# Fitting a minibinder to a cyclic nucleotide-binding domain

The surface this binder covers consists mostly of β-strands and neighbouring loops on a cyclic nucleotide-binding domain-containing protein from Nocardioides. All structures and outcomes here are a structural model's predictions, plausible but untested by experiment.

Target sequence: MAKSDDVTARLTRVPRFADLSKRELEKVAKAGRLVHLPAQWSLMAETTPADKAYVLLAGTAEVRRQGTVVATVGAGDLIGEIGVLQKKLRTAAVVSTSELEVVHFTNEDLSRLAEEIPAFGRALEATAAAHDD

Starting binder sequence: QRIRDMTEEELTRAVARILAKADLSREEGVEAAAEEIWERYKDQLNVSEEDFVNFAVVFLGESAYAMGRQLARYMFYLLRQ

The two are predicted to dock like this:
């Protein structure tokens, strides 16, 4: 209960979710699972099917293609959401560079949330369009 | 037994024995297995039960999906024969 309220509050501060109401963010927070990850943890491997996504709440990670760092991500960023919505294989690996706090979502939960909460679906799609470049 | 006195292989086998008895098809079964592992080793771990269980549930779900993916890819290969 207290943890769920804390996650909702933290998600409220994520800019891409600015169009979601507090009630909608409470539903998003409830569907997710807060996880603490160590540094140097592989969140995603290249060429794996999209089965999950993370919302980074704290810490940093690197996006890599064939061993080359092509981007960094941090608090407020979404990881993995493109493949889930578009049923694409991952184009990059993601490895933490610090301890992380993330909210983990399964493909099933993301799909359900996007249908139930159109603003959430739009927030995920906006990120997907940005990453396709 | 103390984790520091175990090899990675020994710890893997200890954890695998607990997982082999769990109903991993249900979230409650995954949580129960994670709780059993945490209970056995908690004095040696600097982590709350909640944080350990959340990590373990996510990791077990990802592992199950990966195994299913490998078998599914093999099945599609067979259909192309």
């Amino acid at each position: 209960m207290a943890k769920s309220d804390d996650v909702t509050a933290r998600l409220t501060r994520v800019p891409r979710f600015a169009d979601l109401s507090k009630r909608e963010l409470e539903k998003v927070a409830k569907a997710g699972r807060l996880v603490h990850l160590p540094a140097q943890w592989s969140l995603m491997a290249e060429t794996t099917p999209a089965d999950k996504a993370y919302v980074l709440l704290a810490g940093t990670a690197e996006v890599r293609r064939q061993g080359t760092v092509v981007a960094t991500v941090g608090a407020g960023d979404l990881i993995g959401e493109i493949g889930v919505l578009q049923k694409k294989l991952r184009t990059a690996a993601v490895v933490s560079t610090s301890e992380l706090e993330v909210v983990h979502f399964t493909n099933e939960d993301l799909s359900r949330l996007a249908e139930e909460i159109p603003a959430f679906g739009r927030a995920l799609e906006a990120t997907a369009a940005a990453h396709d470049d | 037994q103390r984790i520091r006195d175990m090899t990675e292989e020994e710890l893997t086998r200890a954890v695998a024995r607990i997982l082999a008895k769990a109903d991993l098809s249900r979230e409650e079964g995954v949580e129960a297995a994670a709780e059993e592992i945490w209970e056995r080793y908690k004095d040696q771990l600097n982590v709350s039960e909640e944080d350990f269980v959340n990590f373990a549930v996510v990791f077990l779900g990802e592992s199950a999906y990966a195994m299913g993916r490998q078998l599914a890819r093999y099945m599609f290969y067979l259909l192309r024969q």

The helical, 81-residue binder starts without a reliable predicted placement on the target. Each mutant is built from, and compared with, the best design so far, called the baseline.

## 1. What does R69N do in helix 4?

The ranking hardly moves, and the baseline stays. The binder finds no settled position with either the long, positive arginine or the short, neutral asparagine, so there are no contacts to compare.

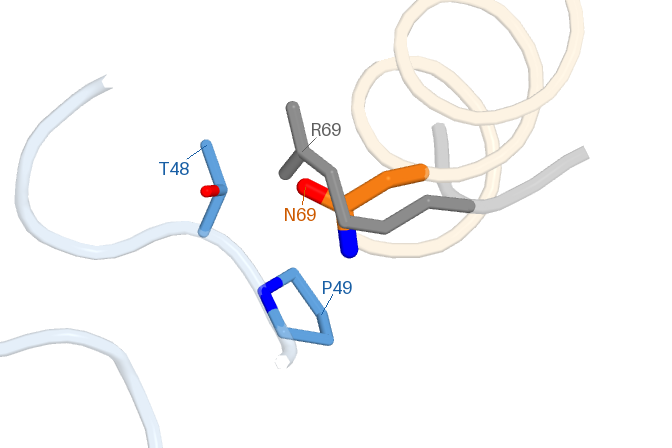
R69N near target Thr48 and Pro49, with the old side chain gray, the new one orange and target residues blue. Only one of the repeated predictions is pictured each time, with dashes for its possible hydrogen bonds; the text follows the consensus of the predictions, so the two can differ.

## 2. How does E50I + F55N fare in helix 3?

This mutant ranks about level with the baseline and is set aside. An acid becomes hydrophobic and an aromatic residue becomes polar, but the placement remains uncertain, revealing little about either position.

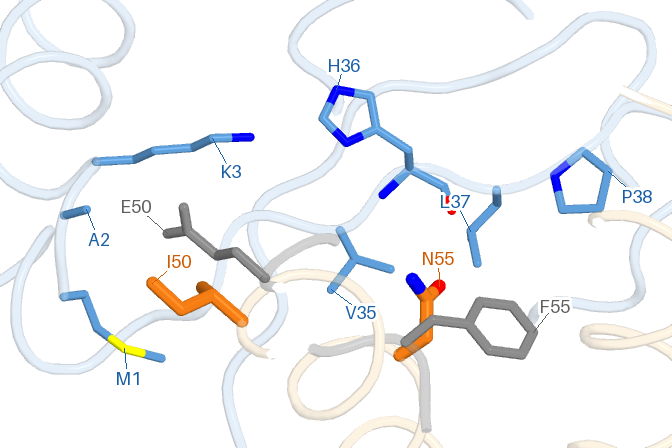
E50I + F55N with target residues including Lys3, Val35, Leu37 and Pro38.

## 3. What follows from N54L in helix 3?

It ranks worse and is dropped. Leucine is close to asparagine in size but lacks its hydrogen-bonding amide. With neither design reliably docked, the loss cannot be traced to a contact.

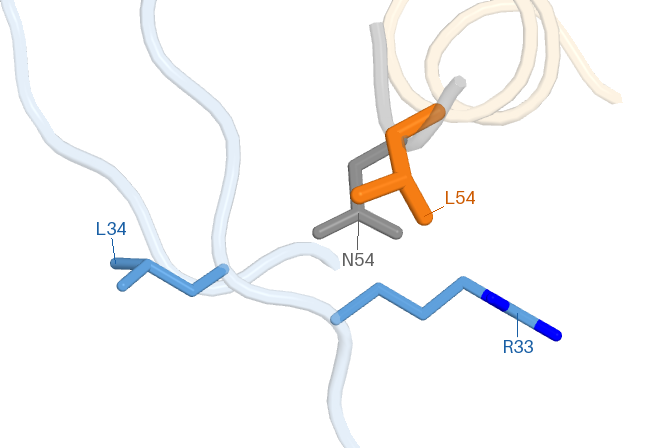
N54L beside target Arg33 and Leu34.

## 4. What is the effect of Q44E in helix 2?

The mutant ranks far better and becomes the baseline. The binder now has a credible placement, yet Glu44 makes no consistent contact with the target. The added negative charge may act indirectly, perhaps on the binder's own fold, but the contacts do not explain the gain.

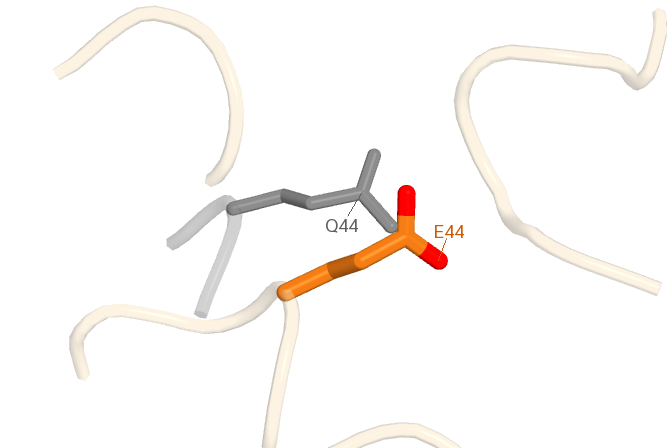
Q44E, with no target residue close enough to draw.

## 5. How does V57F + Q70N compare?

The pair ranks better, and both mutations are carried forward. In helix 3, Phe57 rests against target Arg33, as valine did. In helix 4, Gln70's hydrogen bond to target Trp41 gives way to a glancing contact from the shorter asparagine. Binder Glu31 and Tyr74 also stop packing against Arg33 and Trp41, respectively.

A broad ring may suit the arginine well enough to outweigh these losses, though neither mutation is tested alone.

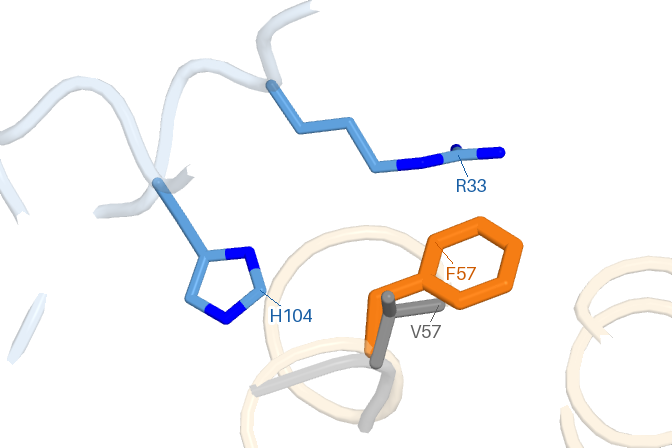
V57F beside target Arg33 and His104.

## 6. What happens with E27M in helix 2?

The result ranks worse, so Glu27 stays. Glutamate forms a salt bridge with target Arg33, although it also lies near the like-charged target Asp109. Methionine removes that repulsion but can only pack against the arginine. Binder Asn54 loses its hydrogen bond to Arg33 too, while binder Phe59 gains contact with target Trp41. The polar bonds to Arg33 appear to be worth more than what replaces them.

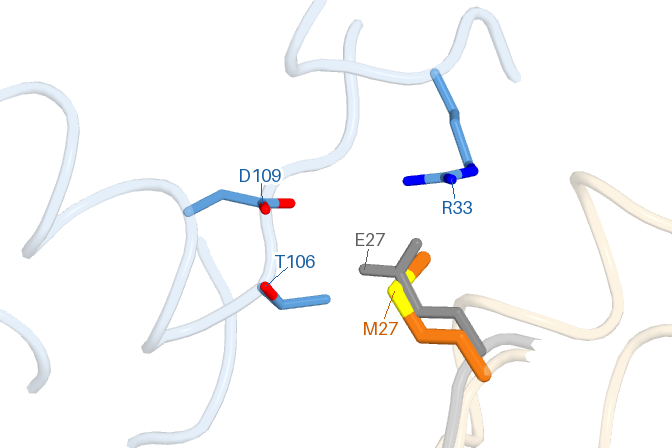
E27M with target Arg33, Thr106 and Asp109.

## 7. Where does N54G leave the design?

It ranks far worse and is discarded. Binder Asn54 packs against target Arg33 and hydrogen-bonds to both that residue and the backbone of target Leu34. Glycine merely grazes Arg33 and Val35 of the target, and binder Val58 loses contact with target His104. The amide probably anchors helix 3 to the strand's edge, and glycine may also loosen the helix itself.

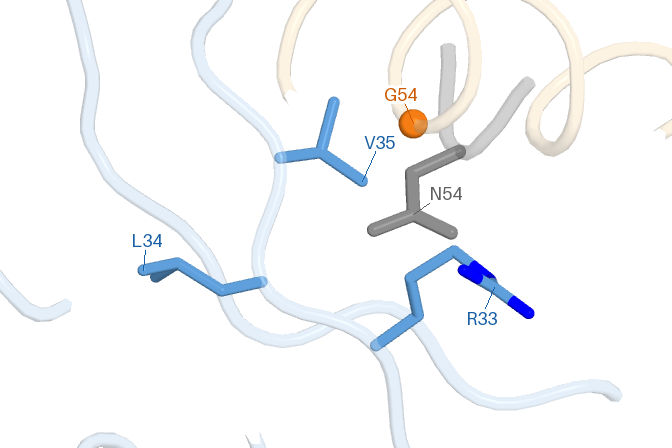
N54G with target Arg33, Leu34 and Val35.

## 8. What does V58I + N70L change?

The ranking is essentially unchanged, and the baseline stands. Like valine, Ile58 in helix 3 packs against target Val35 and His104 and makes a backbone hydrogen bond to target Lys52, though it no longer packs against that lysine. Leu70 only brushes target Trp41, as asparagine did. Binder Phe55 and Phe57 gain contacts with target Val35 and Thr106, respectively, to no net benefit. Both positions seem to allow some variation.

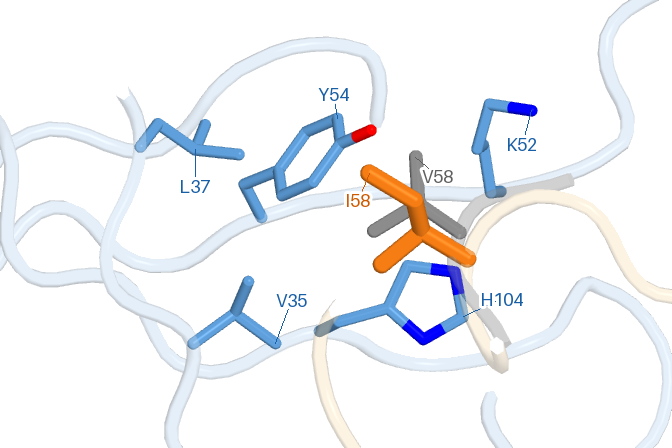
V58I among target Val35, Leu37, Lys52, Tyr54 and His104.

## 9. How does N54K + V58L turn out?

This mutant ranks far worse and is not kept. Lys54 still lies against target Arg33, but loses asparagine's hydrogen bonds and brings a positive charge beside the arginine. Leu58 keeps the Val35 and His104 contacts and the backbone bond, trading packing on target Lys52 for target Tyr54. Elsewhere, binder Phe55 reaches target Pro38, and binder Glu27 approaches the like-charged target Glu108.

Given the N54G result, lysine is the likelier cause, though leucine may contribute.

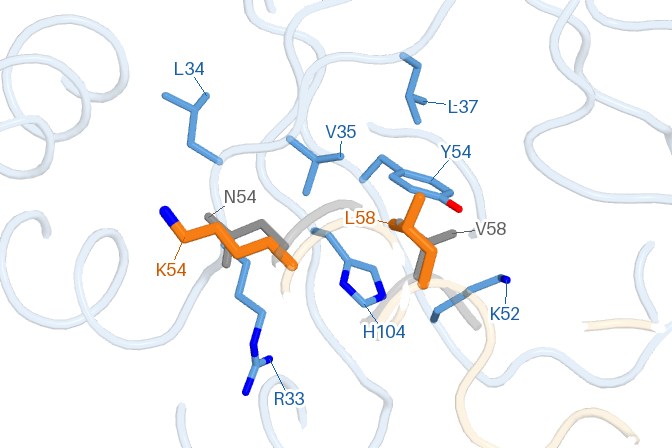
N54K + V58L with target residues including Arg33, Leu34, Val35 and His104.

## 10. What does Q81N do at the binder's C-terminus?

The two designs rank about the same, so Gln81 remains. Its faint contact with target Glu99 disappears with the shorter amide, suggesting that this touch contributes little.

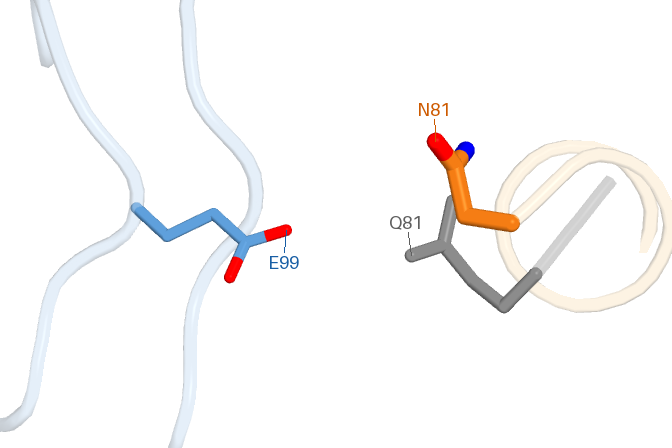
Q81N near target Glu99.

## 11. What is the result of R73N in helix 4?

The mutant ranks far worse and is rejected. Binder Arg73 lies against target Trp41, and with asparagine the whole binder loses its reliable placement. Arginine's long chain and flat, positive tip suit an aromatic ring, and a short, neutral amide probably cannot substitute.

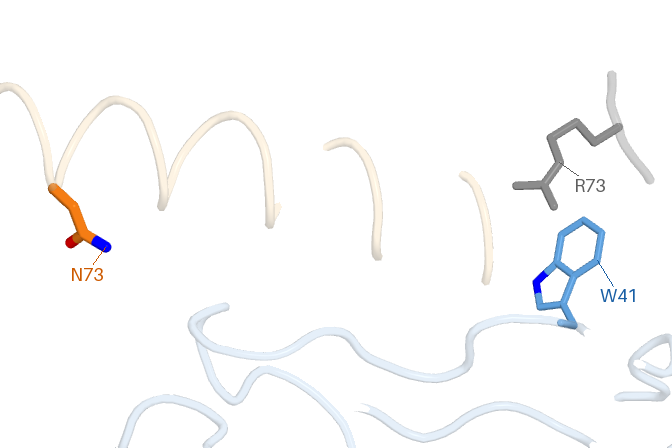
R73N near target Trp41, with the mutant overlaid on the baseline's pose.

## 12. How does F57Y + L60A perform?

Together they rank worse, and neither is retained. Tyr57 packs against target Arg33 much as phenylalanine does. In the loop after helix 3, Ala60 loses leucine's light contacts with target Asp51 and Thr106. Binder Glu27 is no longer close to target Asp109, but that relief is evidently insufficient. Either the added hydroxyl or the smaller loop residue could be responsible.

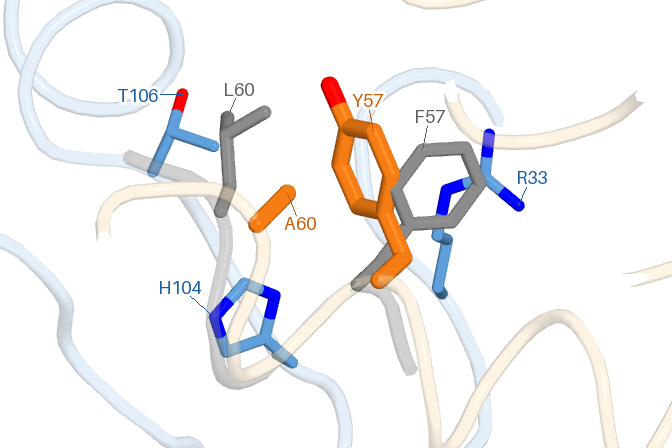
F57Y + L60A with target Arg33, His104 and Thr106.

## 13. What comes of R73Y?

It ranks far worse, leaving Arg73 in place. Tyrosine could in principle stack against target Trp41, but the binder again has no dependable placement. Since both a small amide and a large ring fall short, arginine's charge or flexible reach probably matters more than bulk.

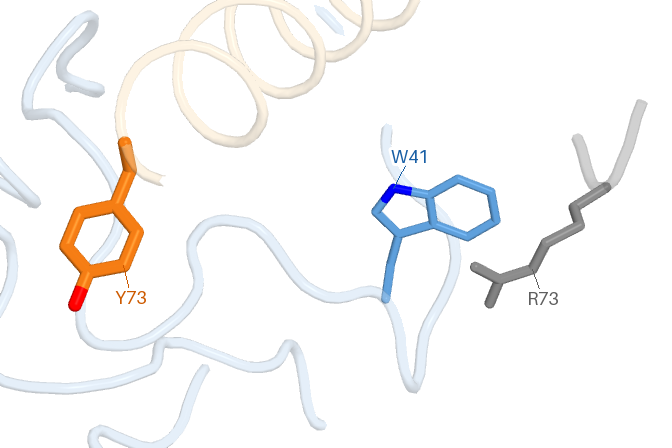
R73Y near target Trp41, with the mutant overlaid on the baseline's pose.

## 14. What happens with E50W + N54F in helix 3?

The double mutant ranks far worse and is abandoned. In the baseline, Glu50 packs against target Lys3, and Asn54 hydrogen-bonds to target Arg33 and Leu34. With bulky aromatics at both positions, the binder no longer docks convincingly. Losing the amide fits the earlier results at position 54, but tryptophan's share cannot be separated.

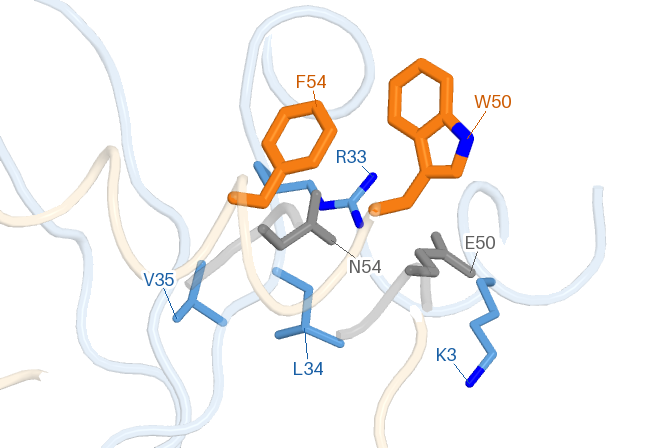
E50W + N54F with target Lys3, Arg33, Leu34 and Val35.

## 15. What does E31D do in helix 2?

This mutant ranks better and takes over as the baseline. Glu31 has no lasting target contact, whereas Asp31 forms a salt bridge with target Arg33. Binder Phe57 also gains packing against target Thr106, and binder Glu27 is no longer near target Asp109. The charge is unchanged, so the shorter side chain probably positions it better.

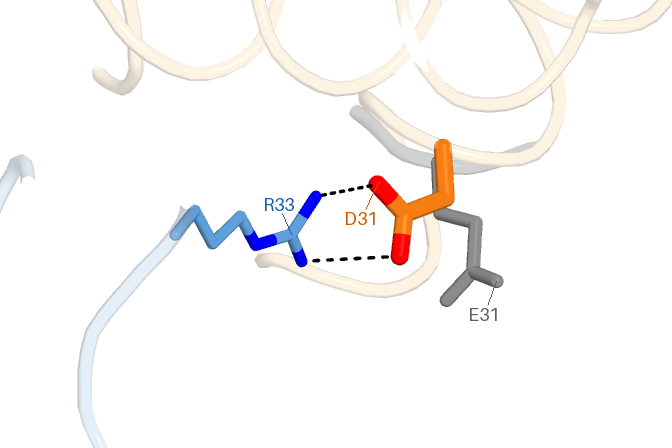
E31D beside target Arg33.

## 16. How does F57M + V58I fare in helix 3?

The combination ranks worse, and the baseline holds. Phe57 spans target Arg33, His104 and Thr106, while methionine keeps only Arg33. Binder Asp31 also loses its salt bridge, and binder Glu27 again nears target Asp109. Ile58 adds packing on target Lys52 and Tyr54, and binder Phe55 and Leu60 gain contacts, without making up the difference. Because V58I is tolerated in mutant 8, losing the ring is the more likely cause.

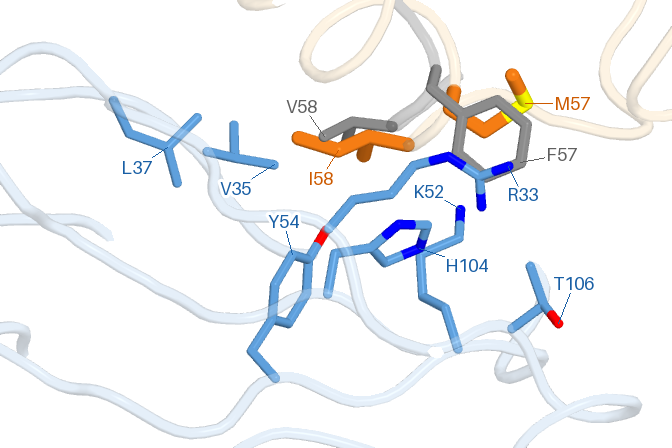
F57M + V58I with target residues including Arg33, Val35, His104 and Thr106.

## What this target wants from a binder

The best design overall is mutant 15, which carries E31D + Q44E + V57F + Q70N. It ranks far better than the start, and its interface is predicted with confidence.

Final binder sequence: QRIRDMTEEELTRAVARILAKADLSREEGVDAAAEEIWERYKDELNVSEEDFVNFAFVFLGESAYAMGRNLARYMFYLLRQ

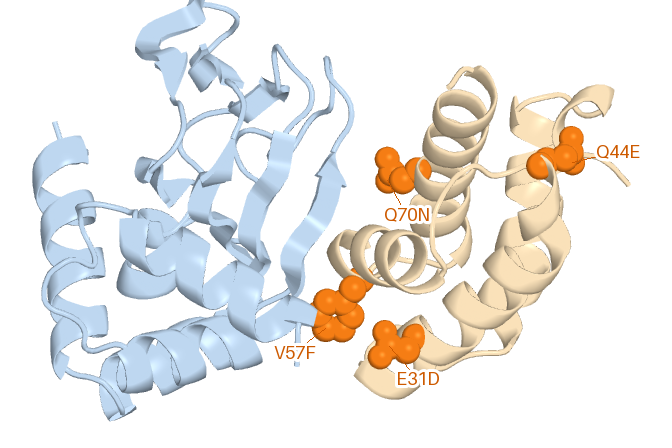
The final complex, with the target pale blue, the binder pale orange and the side chains that differ from the start as orange spheres.

The predictions favor surrounding target Arg33 with complementary binder side chains: acids at 27 and 31, with aspartate preferred at 31, phenylalanine at 57, and asparagine at 54, which also bonds to the target's Leu34 backbone. At binder position 58, valine, or apparently isoleucine, suits target Val35 and His104. Against target Trp41 they favor the binder's Arg73, and they prefer glutamate at binder position 44 although it makes no steady contact.

Other modelled contacts are less well tested. Binder Glu50 and Asp51 form salt bridges with target Lys3, and binder Phe55 packs against target Leu37 and Trp41. Binder Tyr74 and Tyr77 rest on target Pro38, with Tyr77 also hydrogen-bonding to target Glu99.

The predictions argue against replacing the binder's Asn54 or Arg73, trading the charge at 27 for hydrophobic packing and, less certainly, giving up the phenylalanine at 57.